# Editing an antibody against a Sutcliffiella helix-turn-helix transcriptional regulator

The target was a helix-turn-helix transcriptional regulator from Sutcliffiella, or possibly one domain of it.

Target sequence: MPIKGFTCNLRLMFAEEKMKSPNFTQGKFAKRIGLSTTALSALVTERSLPSFEVAYSIAKELNRPIERIWVKFDDRVEVKESDRV

Starting antibody Fv, numbered sequentially along each chain: VH: DVQLQESGPSLVKPSQTLSLTCSVTGDSVTSGHWSWIRKFPGNRLEYMGYVHSSGFTYYNPSLKSRISITRDTSKNQYYLDLNSVTTEDTATYYCANRLEPYWGQGTLVTVSA VL: DIVLTQSPATLSVTPGNSVSLSCRASQSVVILLHWYQQKSHESPRLLIKYASESQSGIPSRFSGSGSGTDFTLSINSVETEDFGMYFCQQDYGLPLTFGGGTKLEIK

The two are predicted to dock like this:
């Protein structure tokens, strides 16, 4: 079964973190969860999907549900402001 | 090194379909998300839509059912079809990656009787 | 749609002086606001991403600031190659939208 068709909200969520804490960086976040900066960048640019363990670690560190970070893309879904990519 | 190149007619008559091709090199059309953007005379830019790596599409509601974005994975190309054009669709059309800063050079399409 | 209003529409400057370009959003875009430069017959070039992060290869005289609805692109000591159009673009919501642009021209 193909697992493609997700969008990733990490860009938005990292922007929200940086607004709250100006010293936040994607690189520091990668270090905190034990992920290379290259691997995290691939998730952010939607070049890959995470393993479950990586998704869990990201969700726990952000305190956000996994399903709010990786959202199933469906071209029948009406575009809303909350559906950010 | 990712490169994008637009191609297609420079002149289209009103009521016809405007069809453009974007050729992608240095990346797979199925590994990224690929957009069409246009710039009207007077320097107004409009985001038209994109095709997701999954094959699903997003279209700007301003274009409603007139727009179609498709791709051909064997040629590593993606396409714009804009139906029922008017002179107000005269613009420079760009292909671009949705999430990374890669743009084509742009192609001017004039809609004129 | 999120409307981006750029001001001024045209900015005349003598090379060597500094300028600031404004972009205001109709609702908060957090920091998902990017700045592009476009010279005649060229495609847009990304200068600043996420309100304040310089794109690789961009001269340090370009900087960005702001968050929420009010954003500024600053160019310190304008050089002759800097003349052209500047657009802000929000990446917070679909459709992606662009400001109307500021033309930077020689005084």
């Amino acid at each position: 079964m193909p697992i493609k068709g997700f969008t990733c909200n990490l860009r938005l969520m990292f922007a929200e973190e940086k607004m709250k804490s100006p010293n936040f960086t994607q690189g520091k976040f990668a270090k905190r969860i034990g992920l290379s900066t290259t691997a995290l960048s691939a998730l952010v640019t939607e070049r890959s999907l995470p393993s479950f363990e990586v998704a869990y670690s990201i969700a726990k560190e952000l305190n956000r549900p996994i399903e709010r970070i990786w959202v199933k893309f469906d071209d029948r879904v009406e575009v809303k402001e909350s559906d950010r990519v | 090194d990712v490169q994008l190149q637009e191609s297609g007619p420079s002149l289209v008559k009103p009521s016809q379909t405007l069809s453009l091709t974007c050729s992608v090199t240095g990346d797979s059309v199925t590994s990224g998300h690929w957009s069409w953007i246009r710039k009207f005379p007077g320097n107004r830019l409009e985001y038209m839509g994109y095709v997701h790596s999954s094959g699903f599409t997003y279209y700007n509601p301003s274009l409603k059912s007139r727009i179609s974005i498709t791709r051909d994975t064997s040629k590593n190309q993606y396409y714009l079809d804009l139906n029922s054009v008017t002179t107000e669709d005269t613009a420079t059309y760009y292909c671009a990656n949705r999430l990374e800063p890669y743009w084509g050079q742009g192609t001017l399409v004039t809609v004129s009787a | 749609d999120i409307v981006l209003t750029q001001s001024p529409a045209t900015l005349s400057v003598t090379p060597g002086n500094s300028v600031s370009l404004s972009c205001r959003a109709s609702q908060s875009v957090v920091i998902l606001l990017h700045w592009y430069q476009q010279k005649s017959h060229e495609s847009p070039r990304l200068l600043i991403k996420y309100a304040s992060e310089s794109q690789s290869g961009i001269p340090s005289r370009f900087s960005g600031s702001g968050s929420g609805t009010d954003f500024t692109l600053s160019i310190n000591s304008v050089e002759t190659e800097d003349f052209g159009m500047y657009f802000c673009q929000q990446d917070y919501g679909l459709p992606l939208t662009f400001g109307g642009g500021t033309k930077l021209e020689i005084k």

Every structure and binding outcome here came from computation, and none was measured.

## 1. VL Asp91Pro

The binder bearing VL Asp91Pro was predicted to stick far worse than the running best, at this point the starting design. In CDR-L3, the aspartate had formed a salt bridge with target Arg11. With proline, the complex could not be modelled reliably. Losing the charge and constraining the backbone may both have hurt.

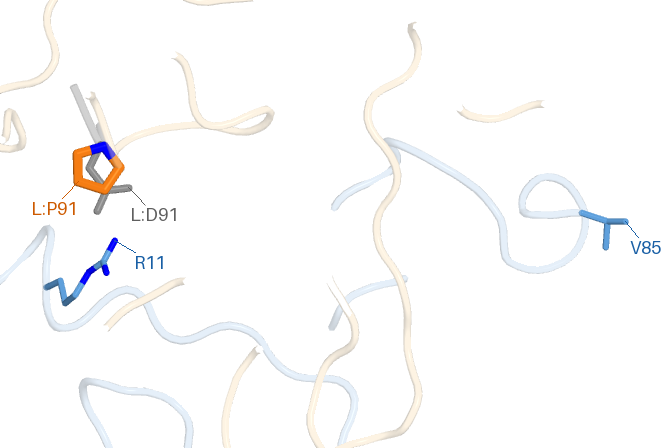
VL Asp91Pro near target Arg11 and Val85, with the old side chain gray, the new one orange and target residues blue. Each close-up shows one of several predicted models, with close polar atoms joined by dashes; only those that persist from model to model count as bonds in the text.

## 2. VL Tyr92Phe

VL Tyr92Phe left predicted binding about flat against the running best. Either ring at this CDR-L3 position rested against target Leu12, so the tyrosine hydroxyl seemed to add little. Tyrosine stayed.

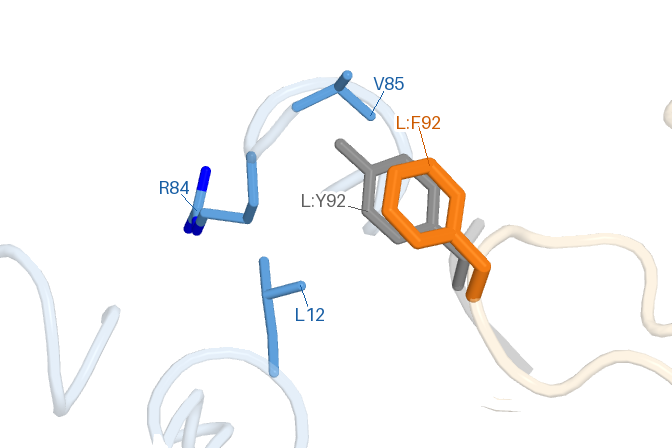
VL Tyr92Phe with target Leu12, Arg84 and Val85.

## 3. VL Val30Leu

VL Val30Leu, compared with the running best, produced tighter predicted binding and was carried forward. Like valine, this CDR-L1 leucine lay against the target's helical residues Ala15, Glu16 and Met19. The pose shifted, and the backbone of VL Asp91 gained a hydrogen bond to target Arg11. The longer side chain may have fitted the helix surface more snugly.

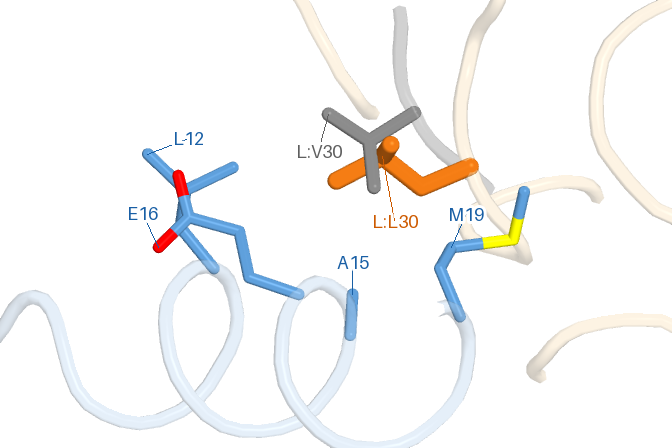
VL Val30Leu with target Leu12, Ala15, Glu16 and Met19.

## 4. VL Leu32Ile

The short version for VL Leu32Ile: worse predicted binding than the running best. This CDR-L1 position still touched target Leu12 and Ala15, but the pose moved. VH Ser31 gained a hydrogen bond to target Arg47, while target Glu46 lost its hydrogen bond with VH His33 and its contact with VH Leu99. Isoleucine branches closer to the backbone, which suggested that shape mattered here as well as hydrophobicity.

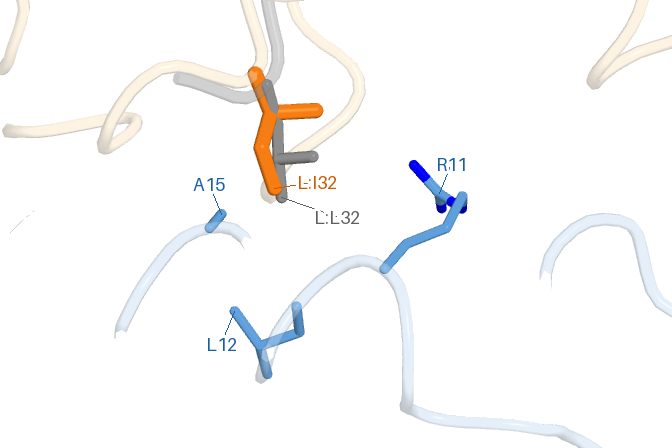
VL Leu32Ile with target Arg11, Leu12 and Ala15.

## 5. VH Ser31Leu

VH Ser31Leu was classed as roughly affinity-neutral in the prediction. In CDR-H1, a backbone hydrogen bond to target Arg47 gave way to leucine nestling against that arginine. In the shifted pose, the gains included a backbone hydrogen bond between VH Gly32 and target Glu46 and a salt bridge between VH Arg98 and target Glu81, but VH Leu99 lost touch with Glu46. These changes apparently cancelled out, and serine stayed.

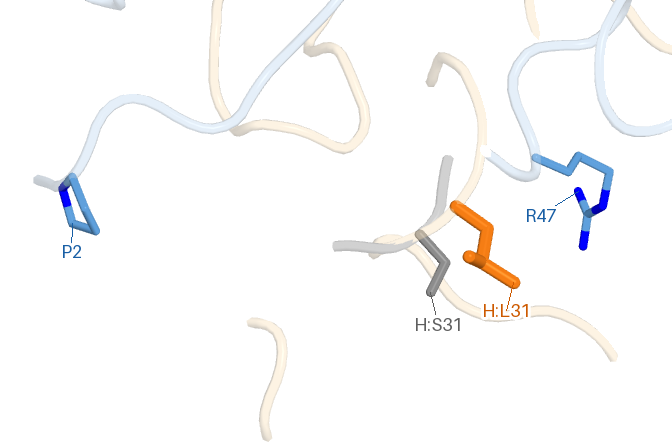
VH Ser31Leu with target Pro2 and Arg47.

## 6. VH Leu99Tyr

When the binder took on VH Leu99Tyr, the predicted result was an improvement, and this became the running best. The CDR-H3 leucine had leaned on target Thr45 and Glu46. Tyrosine kept both contacts, reached target Arg11 and hydrogen-bonded to Glu46. As the pose adjusted, VH His33 traded its bond to the Glu46 side chain for bonds to the backbone of Thr45 and Glu46. A broad ring with a polar tip seemed well suited to this partly charged patch.

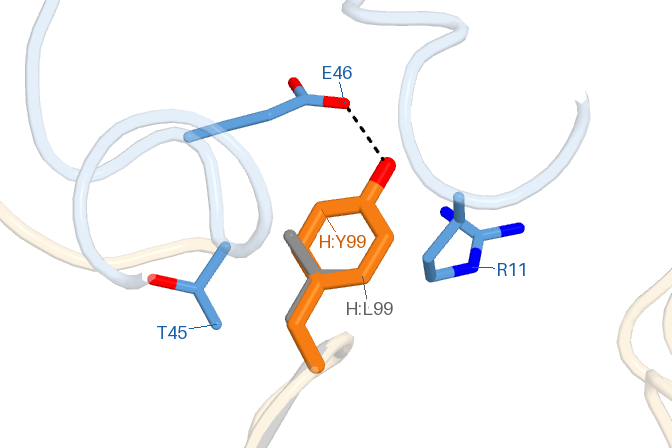
VH Leu99Tyr with target Arg11, Thr45 and Glu46, the old binder laid onto the new pose.

## 7. VL Ile31Lys

The binder bearing VL Ile31Lys was expected to hold the target less well than the running best. In CDR-L1, isoleucine had covered target Ala15 and Lys18. In a shifted pose, lysine touched Lys18 and Met19 but left Ala15. Giving up that nonpolar contact and placing a positive charge near another lysine were both plausible costs.

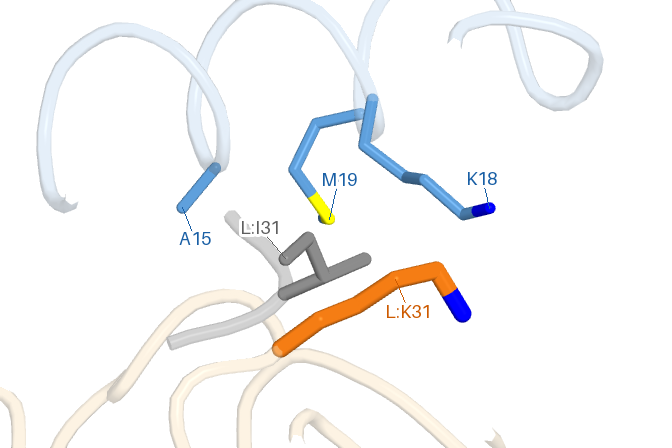
VL Ile31Lys with target Ala15, Lys18 and Met19.

## 8. VL Leu32Asp

VL Leu32Asp sent predicted binding far below the running best. Leucine had sat against target Leu12 and Ala15, whereas the aspartate variant yielded no trustworthy binding arrangement. A carboxylate is costly to strip of water, and these nonpolar neighbours probably offered nothing in return.

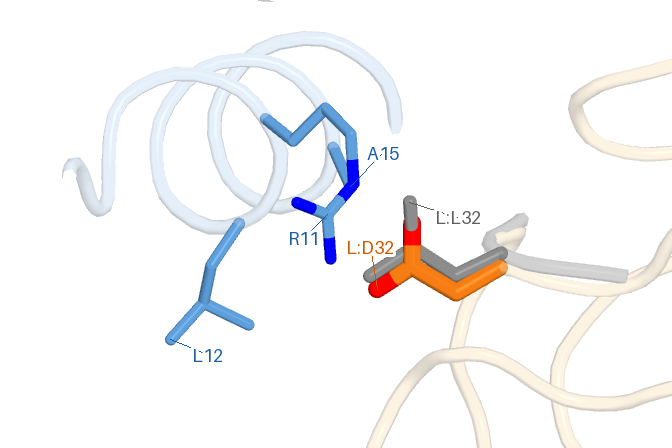
VL Leu32Asp with target Arg11, Leu12 and Ala15, the variant laid onto the earlier design's pose.

## 9. VH Tyr99Gly

VH Tyr99Gly, set against the running best, produced much looser predicted binding. The ring's contacts with target Arg11, Thr45 and Glu46 vanished along with its hydrogen bond, and glycine made no lasting contact. The pose shifted, VH His33 returned to the Glu46 side chain, and CDR-H2 picked up contacts with target Gly5 and Thr7. These apparently could not replace a large side chain at this position.

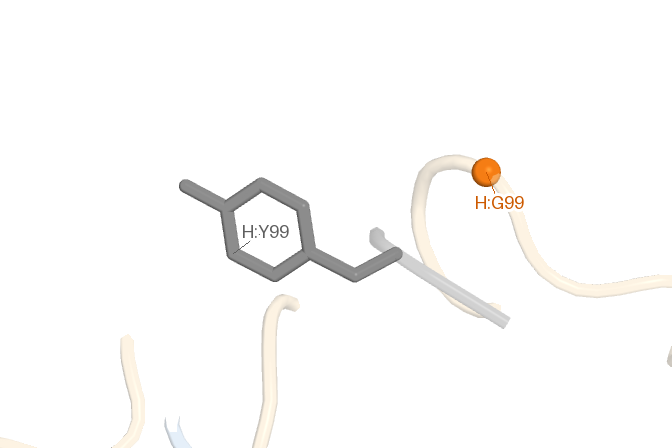
VH Tyr99Gly, the old binder laid onto the new pose, with no target residue close enough to be drawn.

## 10. VH Tyr99Arg

For VH Tyr99Arg, the short version was that binding was predicted to be weaker than for the running best. Arginine touched target Arg11 and Thr45 and formed a salt bridge with Glu46, but it also brought a positive charge close to Arg11. The pose moved, and VH His33 lost its bonds to the target backbone. Tyrosine's advantage may have been engaging Glu46 without repelling Arg11.

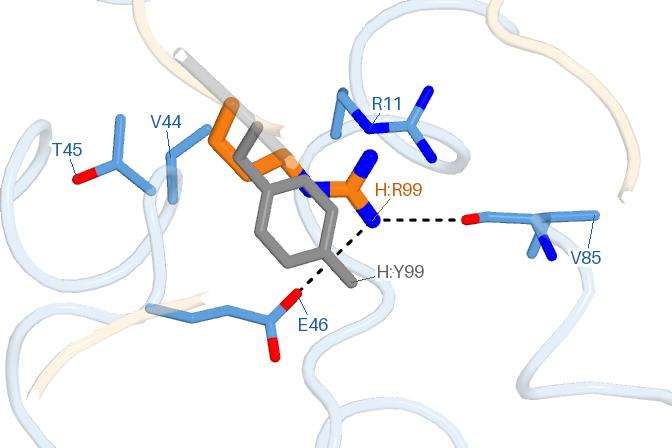
VH Tyr99Arg with target Arg11, Val44, Thr45, Glu46 and Val85.

## 11. VH His33Thr

VH His33Thr was classed as affinity-enhancing in the prediction and joined the running best. The CDR-H1 histidine had pressed against target Glu46 and hydrogen-bonded to the backbone of Thr45 and Glu46. Threonine only grazed Glu46, while VL Asp91 gained close contact with target Arg11. The contacts did not readily explain the improvement, though a smaller residue might have eased crowding.

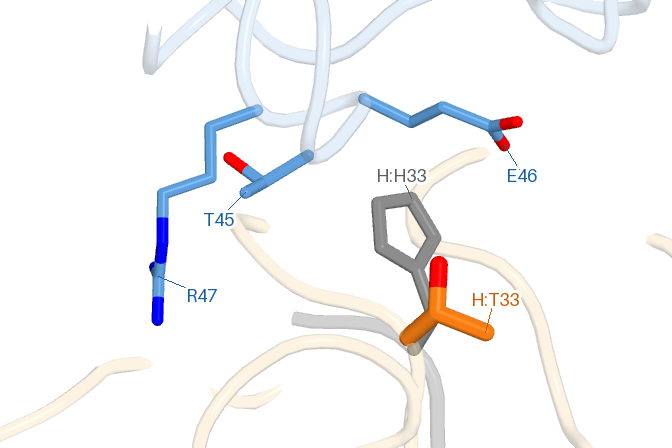
VH His33Thr with target Thr45, Glu46 and Arg47.

## 12. VL Leu32Phe

Giving the binder VL Leu32Phe brought a large predicted loss of binding. Phenylalanine touched target Arg11, Leu12 and Ala15, as leucine did in the running best, but the pose shifted. VL Leu30 lost target Ala15 and Glu16, and VL Ile31 lost target Lys18. The bulkier ring seemed to lever its neighbours off the helix, a cost that a new bond from VH Ser53 to the target's Glu46 backbone did not offset.

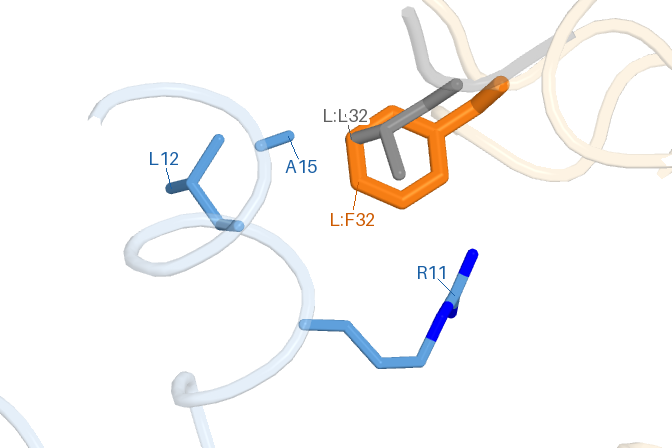
VL Leu32Phe with target Arg11, Leu12 and Ala15.

## 13. VH Ser54Pro

The binder bearing VH Ser54Pro was predicted to stick less well than the running best. The CDR-H2 serine had only brushed target Ile3, Gly5 and Phe73, and proline instead met target Lys4. VH Thr33 gained a hydrogen bond to target Glu46, and VH Glu100 reached target Thr45, but VH Ser31 lost its backbone bond to target Arg47. That loss, or a stiffer loop, may have been responsible.

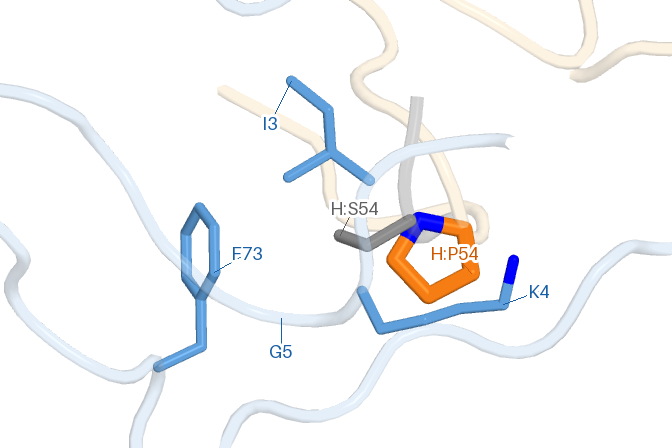
VH Ser54Pro with target Ile3, Lys4, Gly5 and Phe73.

## 14. VH His52Leu

With VH His52Leu, predicted binding was down against the running best. This CDR-H2 histidine had hydrogen-bonded to target Glu46 and the backbone of Phe6, while resting against Glu46 and Phe73. Leucine kept only the Phe73 contact, although VH Ser53 gained a bond to the Glu46 backbone. The site appeared to need histidine's polar nitrogens as well as its surface.

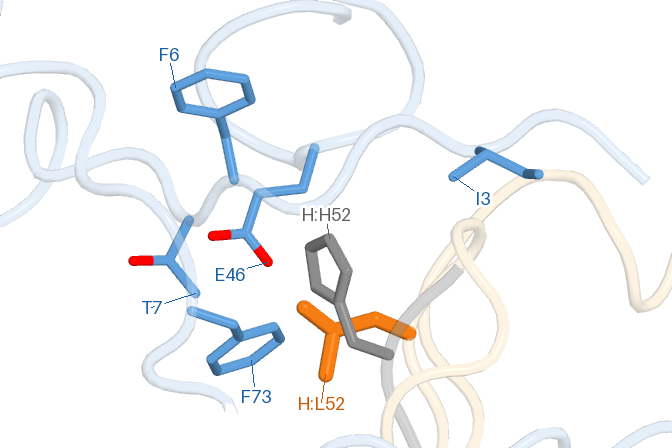
VH His52Leu with target Ile3, Phe6, Thr7, Glu46 and Phe73.

## 15. VH Arg98Ala

VH Arg98Ala, compared with the running best, gave looser predicted binding. The CDR-H3 arginine had sat near the like charge of target Arg11, and alanine made no persistent target contact. However, the pose shifted: VH Tyr99 lost target Thr45 and its hydrogen bond to Glu46, and VH His52 lost its bond to target Phe6. The arginine may have supported the loop arrangement, outweighing any repulsion.

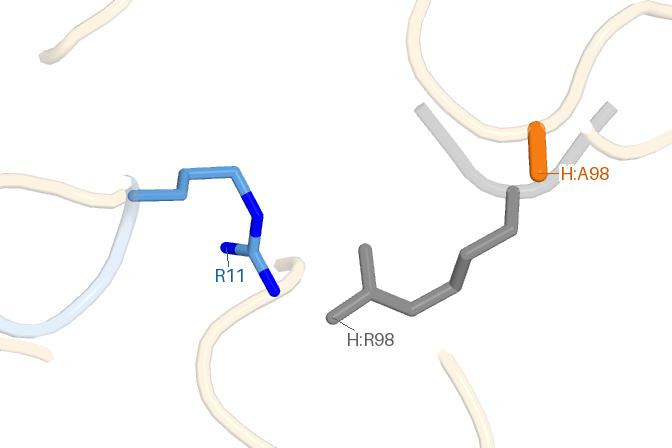
VH Arg98Ala with target Arg11.

## What this target wants from a binder

The best design combined VL Val30Leu with VH His33Thr/Leu99Tyr. It was predicted to bind far better than the starting design, with a confidently modelled interface.

Final sequence: VH: DVQLQESGPSLVKPSQTLSLTCSVTGDSVTSGTWSWIRKFPGNRLEYMGYVHSSGFTYYNPSLKSRISITRDTSKNQYYLDLNSVTTEDTATYYCANRYEPYWGQGTLVTVSA VL: DIVLTQSPATLSVTPGNSVSLSCRASQSVLILLHWYQQKSHESPRLLIKYASESQSGIPSRFSGSGSGTDFTLSINSVETEDFGMYFCQQDYGLPLTFGGGTKLEIK

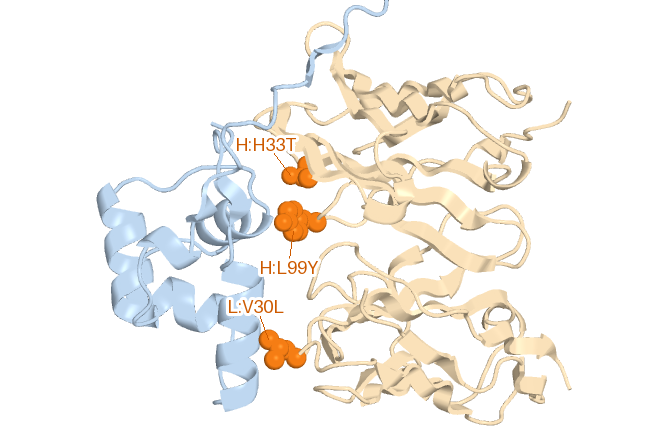
The final complex, with the target pale blue, the binder pale orange and side chains that differ from the start as orange spheres.

Along the target helix from Arg11 to Met19, the predictions favored aliphatic side chains: VL Leu30, Ile31 and Leu32. Position 32 was demanding, with leucine preferred to isoleucine, aspartate and phenylalanine. VL Asp91 supplied a countercharge for target Arg11, and either tyrosine or phenylalanine served at VL 92 beside target Leu12.

Around target Glu46, they favored rings that could hydrogen-bond, VH Tyr99 and His52, together with the smaller threonine at VH 33. VH Asp27 and Glu100 formed salt bridges with target Arg47, although neither was varied.

The predictions argued against proline at VL 91 or VH 54, lysine at VL 31, and glycine or arginine at VH 99. They also favored keeping VH Arg98, which looked unhelpful by charge alone but whose replacement with alanine cost other residues their hold on the target.